Tuning a nanobody against a bacterial N-acetyltransferase

The target is [ribosomal protein bS18]-alanine N-acetyltransferase from Comamonadaceae: MTEELLDSILTIENVAFTHPWSRGNFADALRSGYHAQVLLDGDTVLGYFVAMQILDEVHLLNLTVSPLHQGQGLARTLLGALCDWSRHTAHAQWLWLEVRESNQRARRLYEHYGFAQVGSRKKYYPVHHGERETAILMSMSLWP

The starting binder is a nanobody, numbered sequentially along its chain: EVQLVESGGGLVQAGGSLRLSCVASGITVSKAFLAWYRQPPGNERDWVATIFRSRLWYADSVKGRFTVSRDNAKNTLYLQMNSLEPEDTATYYCWDVANNIWGQGTLVTVSS

Modelled complex:
Amino acid sequence: MTEELLDSILTIENVAFTHPWSRGNFADALRSGYHAQVLLDGDTVLGYFVAMQILDEVHLLNLTVSPLHQGQGLARTLLGALCDWSRHTAHAQWLWLEVRESNQRARRLYEHYGFAQVGSRKKYYPVHHGERETAILMSMSLWP
Amino acid sequence: EVQLVESGGGLVQAGGSLRLSCVASGITVSKAFLAWYRQPPGNERDWVATIFRSRLWYADSVKGRFTVSRDNAKNTLYLQMNSLEPEDTATYYCWDVANNIWGQGTLVTVSS
């Protein structure tokens, strides 16, 4: 992920989410040395992720597939790249993420990939009109 | 081989208490990633509580009533359940998250 790609990434981010990451959030992640990858078809951004490593844990902070390219297994491709990096470059043991309780599609995807719910945080994610939604905390072991 | 054996379930009156045990072998409880789940009759398994290193999480429905602890000498995970309600009726399972190993479960029945 580079500064040159941020315009394309933000275009996707702003149409994919009610509460998107800002340009500042992405810039801060890059400046902080977080791991970020972009899935490309030529010059077209298909999806991306941002993750942070703390010791032997990798925390997935954002994983996004362009709405124009959904239904093609790209989220699973991005998860595969994250796991590969986490195992073989980061040498991490644990992968962590948080997902909206209502996002059944993402939760099923993560469960099928090997994640399981290990916690929750009520009123974590903003929704419309100042209300907040519960976050589901999920984790998987990177080494069986 | 990792094995988990739950015990301590039974019949209890609403407002009562029970202490569940999960005796582990093949892992060290003090270093393990462990969770309690429950399956109410005719329903799916629901997450109850998790312990990982120094971090503890509780489902909102049990927070303040249930407490997770360890006894390292006995290699045992505990679930202390206080102020039990009929809605707490379920088979309770201990789960090793890292190895994906479940115990056989212990039935808790809370009568009104």
């Amino acid at each position: 992920m580079t500064e040159e790609l941020l315009d394309s990434i933000l275009t996707i981010e702003n149409v994919a989410f009610t509460h998107p990451w800002s340009r500042g959030n992405f810039a801060d992640a890059l400046r902080s040395g977080y791991h970020a990858q972009v899935l490309l078809d030529g010059d077209t951004v298909l999806g991306y992720f941002v993750a942070m490593q703390i010791l032997d844990e990798v925390h997935l902070l954002n994983l996004t597939v362009s709405p124009l390219h959904q239904g093609q297994g790209l989220a699973r491709t991005l998860l595969g790249a994250l796991c590969d990096w986490s195992r073989h470059t980061a040498h991490a043991q644990w992968l962590w993420l948080e997902v909206r309780e209502s996002n059944q599609r993402a939760r099923r995807l993560y469960e099928h990939y090997g994640f399981a719910q290990v916690g929750s945080r009520k009123k974590y994610y903003p929704v419309h009109h100042g209300e907040r939604e519960t976050a589901i905390l999920m984790s998987m072991s990177l080494w069986p | 081989e990792v094995q988990l054996v739950e015990s301590g379930g039974g019949l209890v009156q609403a407002g009562g208490s029970l202490r569940l045990s999960c005796v582990a072998s093949g892992i060290t409880v003090s270093k393990a990633f462990l969770a309690w789940y429950r399956q109410p009759p005719g329903n799916e398994r629901d997450w109850v509580a998790t312990i990982f290193r120094s971090r503890l999480w509780y489902a909102d429905s049990v927070k303040g009533r249930f407490t997770v602890s360890r006894d390292n000498a006995k290699n045992t995970l505990y679930l202390q359940m206080n102020s039990l309600e009929p809605e707490d009726t379920a088979t309770y399972y201990c789960w090793d998250v890292a190895n994906n190993i479940w115990g056989q479960g212990t039935l808790v029945t809370v009568s009104s």

All structures and binding effects here are computed predictions, not measurements.

The first candidate is F33S, in the nanobody's CDR1, where the phenylalanine rests against the target's W94, W96, V118 and S139. It is predicted to weaken binding. No reliable pose emerges, probably because a small polar serine cannot cover this largely hydrophobic patch.

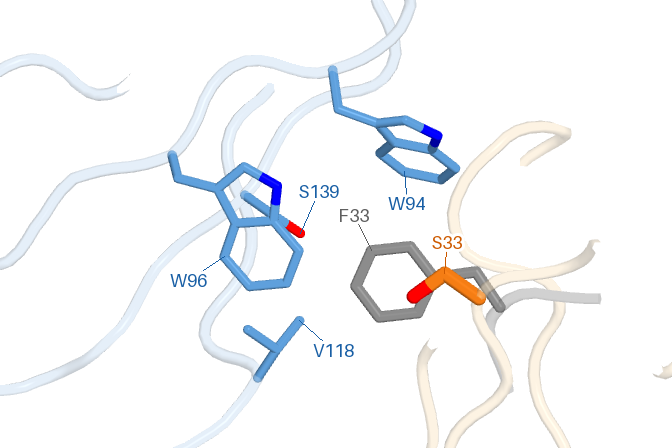
F33S beside target W94, W96, V118 and S139, with the old side chain in gray, the new one in orange and target residues in blue. Each close-up shows one of several predicted models, with close polar atoms joined by dashes; some don't hold up in repeat predictions, and the text doesn't count them.

R55N changes a CDR2 arginine that forms a salt bridge with target E57. This candidate ranks lower than the starting design. Its placement on the target is uncertain, but a short, neutral asparagine would be unable to keep the charge pair.

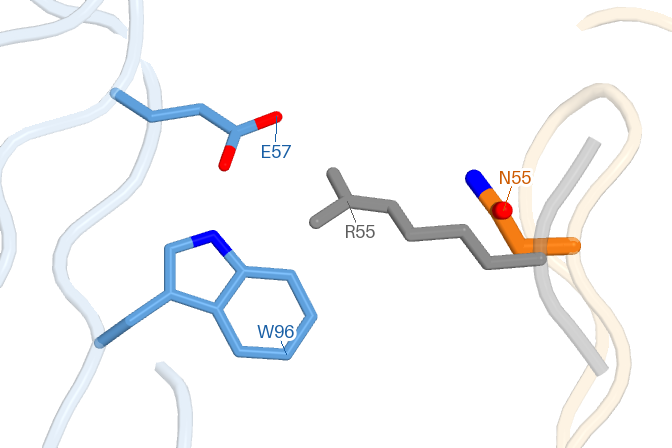
R55N laid onto the earlier design's pose, near target E57 and W96.

F33M puts methionine in place of the ring that touches target W94, W96, V118 and S139. It is predicted to strengthen binding greatly and becomes the current lead. The methionine meets the same four residues, so the gain may come from fit, with a flexible hydrophobic chain settling among them more easily than a rigid ring.

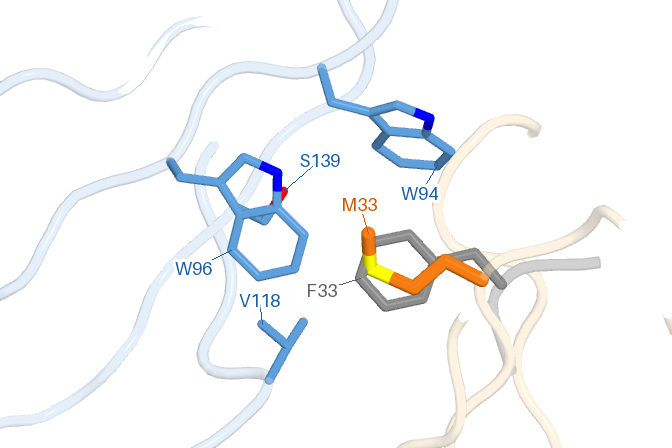
F33M with target W94, W96, V118 and S139.

In CDR3, W95K replaces a tryptophan that leans on target A116. The result is a better predicted binder, and it takes over as the current lead. The lysine only grazes A116, and the nanobody's D60 stops packing against target K122. These contacts do not explain the gain.

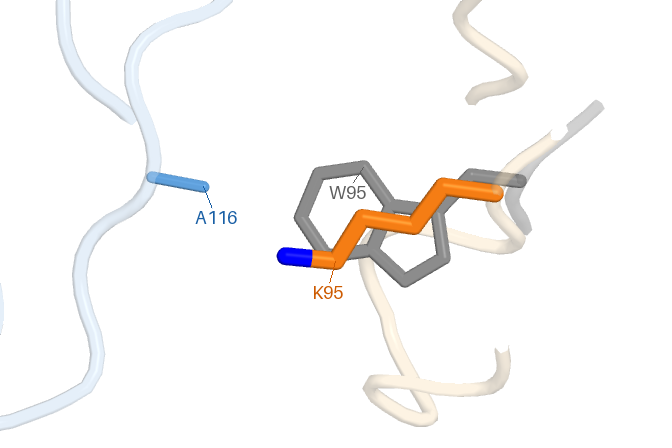
W95K next to target A116.

M33V shortens the side chain lying across target W94, W96, V118 and S139. It is predicted to destabilize the complex severely. The nanobody finds no dependable pose, which suggests that hydrophobicity alone is not enough here and that valine lacks the reach.

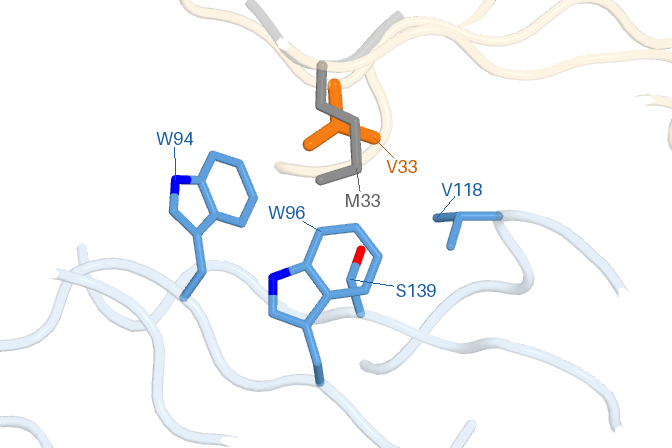
M33V with target W94, W96, V118 and S139.

M33I offers the same four target residues a side chain close to methionine in size. It ranks far lower than the current lead. Isoleucine keeps W94, W96 and V118 but misses S139. In the nanobody's framework, Y37 loses its hydrogen bond to the backbone of target Q117, and W47 comes away from target Q117 and V118, although D60 regains its packing on target K122. Like valine, isoleucine branches next to the backbone, a shape that may disturb the seating of the surrounding interface.

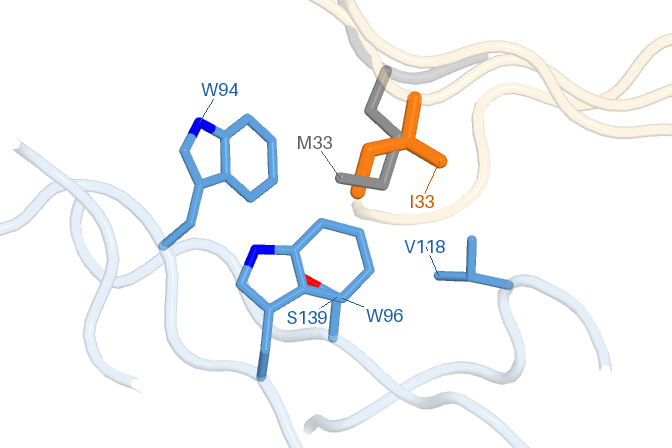
M33I with target W94, W96, V118 and S139.

W57F trims a CDR2 tryptophan that covers target W96, G119 and L137. Predicted binding is essentially unchanged, and the current lead stays. Phenylalanine holds on to G119 and L137 while giving up W96, so that particular contact appears dispensable.

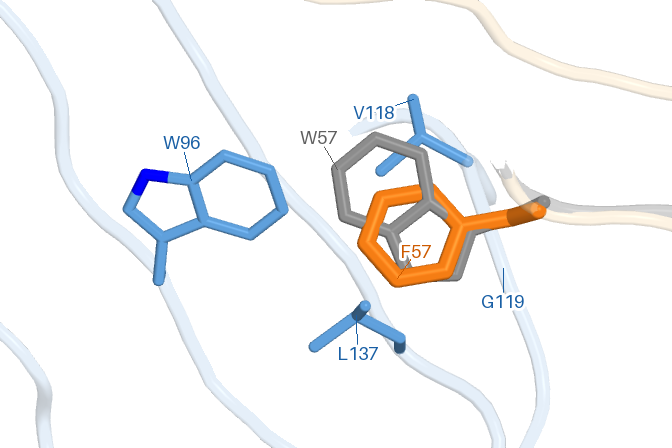
W57F among target W96, V118, G119 and L137.

R53S+A98K alters both a CDR2 arginine that forms salt bridges with target D56 and E57 and a CDR3 alanine that sits against target W94. The pair makes a much poorer predicted binder. There is no trustworthy pose to inspect. Serine gives up the positive charge and lysine may crowd W94, but this candidate cannot separate the two effects.

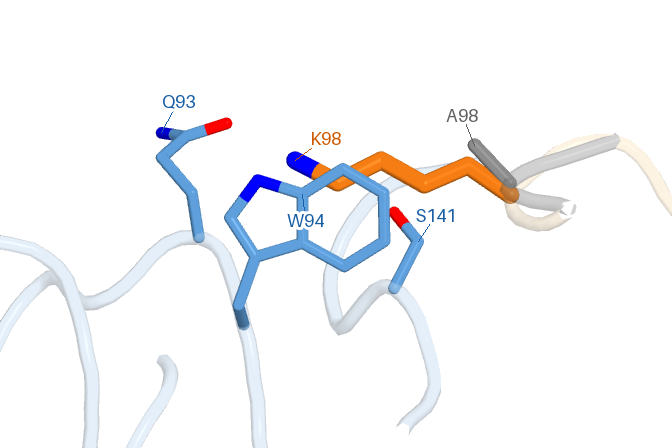
A98K laid onto the earlier design's pose, near target Q93, W94 and S141.

V97I+N99K changes two CDR3 residues, a valine in contact with target V118 and an asparagine that just brushes target P144. Together they are predicted to stabilize the complex, and both enter the current lead. Isoleucine still rests on V118, and lysine stays at the fringe of P144. The extra carbon at position 97 might improve the hydrophobic fit, but the partners are unchanged and neither substitution can be credited alone.

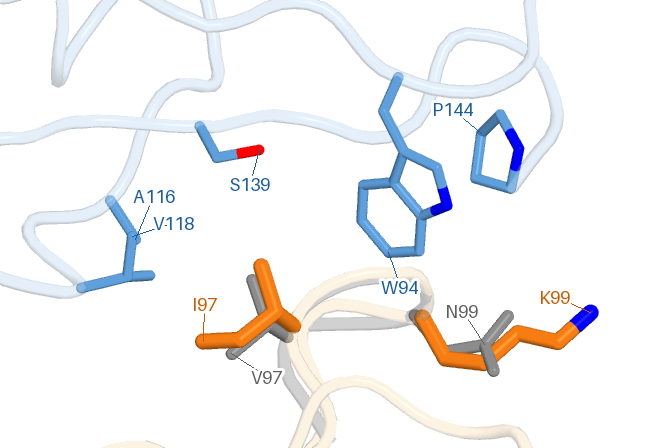
V97I+N99K with target W94, A116, V118, S139 and P144.

R55K+W57N replaces the arginine paired with target E57 and the tryptophan over target W96, G119 and L137. Binding is predicted to weaken sharply. Despite its positive charge, the lysine makes no lasting contact with the target, and the asparagine only skims target V118, G119, S120 and L137. The lost salt bridge, the lost aromatic surface or both could be responsible.

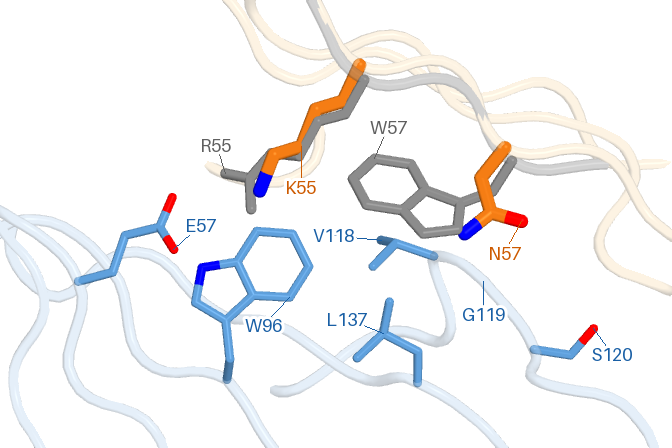
R55K+W57N with target E57, W96, V118, G119, S120 and L137.

F52W+K95F enlarges the CDR2 ring that meets target W94 and W96 and swaps out the lysine grazing target A116. This candidate ranks lower than the current lead. W52 keeps both target tryptophans, F95 packs against A116, and the nanobody's W57 picks up target V118. However, M33 loses target S139, and R53 loses its salt bridge to target E57. The added bulk may displace neighboring side chains, though either substitution could be the cause.

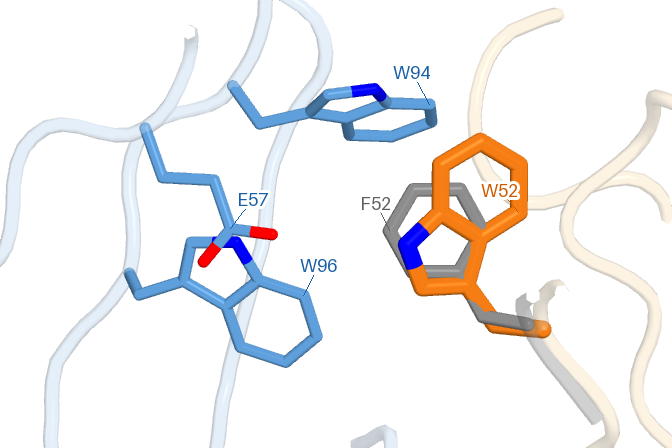
F52W with target E57, W94 and W96.

F52L removes the aromatic ring from that same spot against target W94 and W96. It is a poorer predicted binder. Leucine reaches only W96, and the salt bridge from R53 to target E57 again disappears. A phenyl ring seems better suited to spanning both tryptophans.

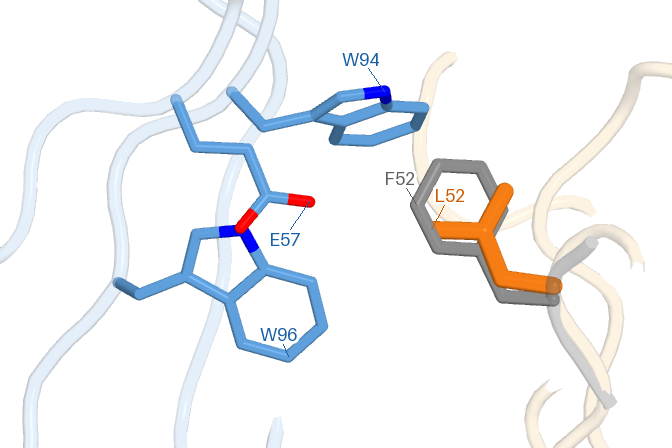
F52L with target E57, W94 and W96.

R53N neutralizes the arginine that pairs with target D56 and E57. It ranks about level with the current lead, which is retained. Asparagine has no persistent contact with the target, so these salt bridges apparently add little. Their loss is therefore unlikely to explain, by itself, the lower ranks of R53S+A98K or the position 52 candidates.

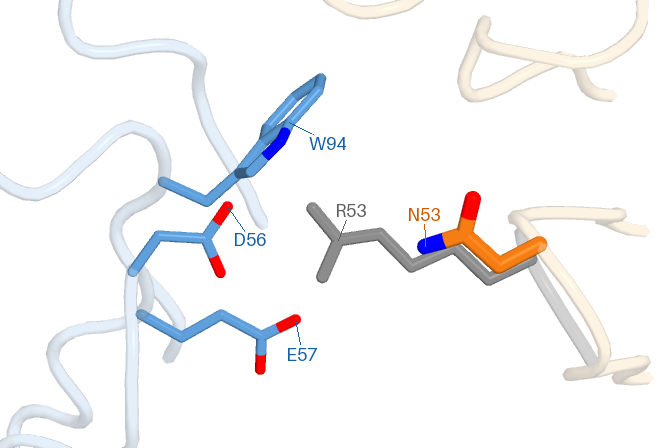
R53N near target D56, E57 and W94.

T50I changes a CDR2 threonine that both packs against target V118 and hydrogen bonds to its backbone. The substitution is predicted to destabilize the complex greatly. No convincing pose forms. Isoleucine has no hydroxyl and takes more room, so it probably leaves a backbone group without its partner while crowding the site.

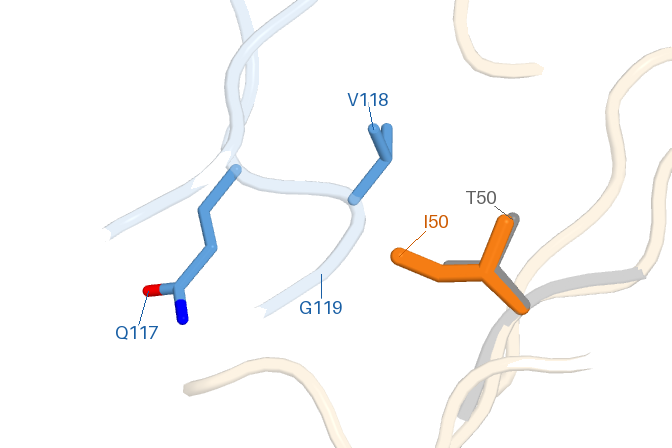
T50I laid onto the earlier design's pose, near target Q117, V118 and G119.

W57F comes up again, now in the lead carrying I97 and K99, where the tryptophan still covers target W96, G119 and L137. Predicted binding hardly moves, and the tryptophan stays. As before, phenylalanine keeps only G119 and L137, supporting the idea that a smaller ring is sufficient.

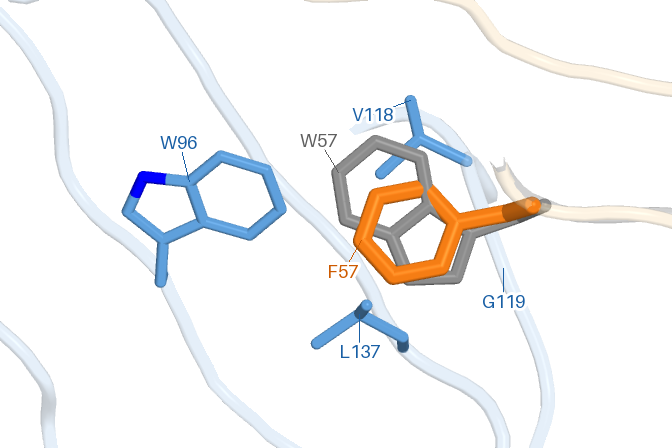
W57F with target W96, V118, G119 and L137.

R53G+A98R replaces the arginine facing target D56 and E57 and the alanine against target W94. It ranks far below the current lead and yields no reliable pose. Since R53N is tolerated, suspicion falls on the long, charged side chain at position 98, a feature shared with R53S+A98K. Position 98 is never changed alone, however, and glycine could also loosen CDR2.

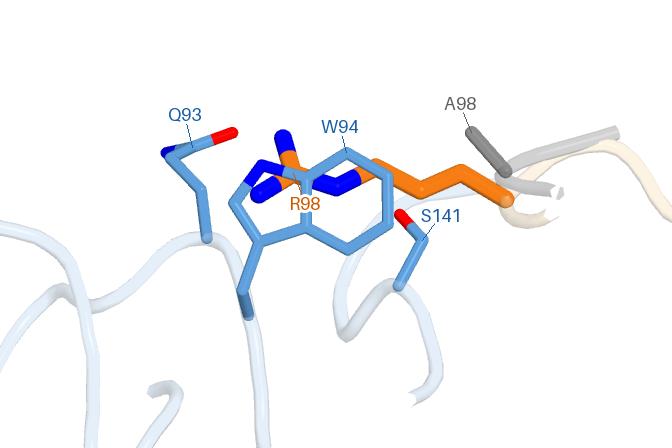
A98R laid onto the earlier design's pose, near target Q93, W94 and S141.

The best design overall is F33M+W95K+V97I+N99K, a much better predicted binder than the start, with a confidently modelled interface: EVQLVESGGGLVQAGGSLRLSCVASGITVSKAMLAWYRQPPGNERDWVATIFRSRLWYADSVKGRFTVSRDNAKNTLYLQMNSLEPEDTATYYCKDIAKNIWGQGTLVTVSS

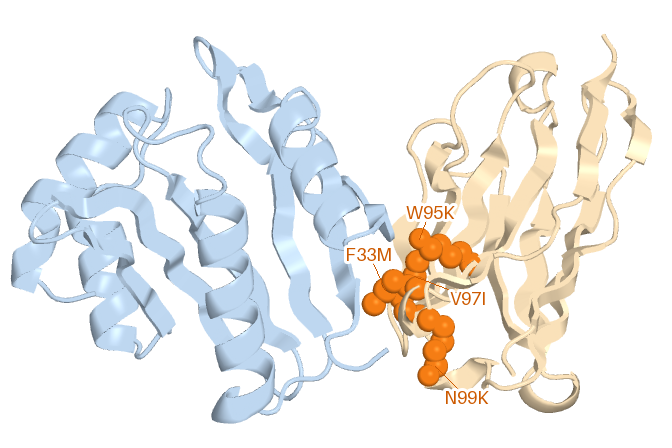
The final complex, with the target in pale blue, the nanobody in pale orange and side chains that differ from the start as orange spheres.

The predictions favor a binder that fits closely over the target's hydrophobic strand residues W94, W96 and V118. At nanobody position 33 they prefer methionine, long and unbranched, to phenylalanine, and they disfavor serine, valine and isoleucine. Phenylalanine is the best residue tried at 52, spanning both target tryptophans. At 57, either tryptophan or phenylalanine serves to cover target G119 and L137.

The favored polar contacts are specific. The nanobody's T50 hydrogen bonds to the backbone of target V118, and isoleucine is a poor replacement. In the final model, its W47 and Y37 also bond to the backbone at target V118 and Q117 respectively, though neither is varied. Arginine is preferred at 55, facing target E57, while the arginine at 53 can give way to asparagine at little predicted cost.

In CDR3, the predictions favor lysine over tryptophan at 95, and I97 against target V118 in combination with K99. Beside target W94, the cautious choice is to keep the small A98 and avoid long, charged side chains.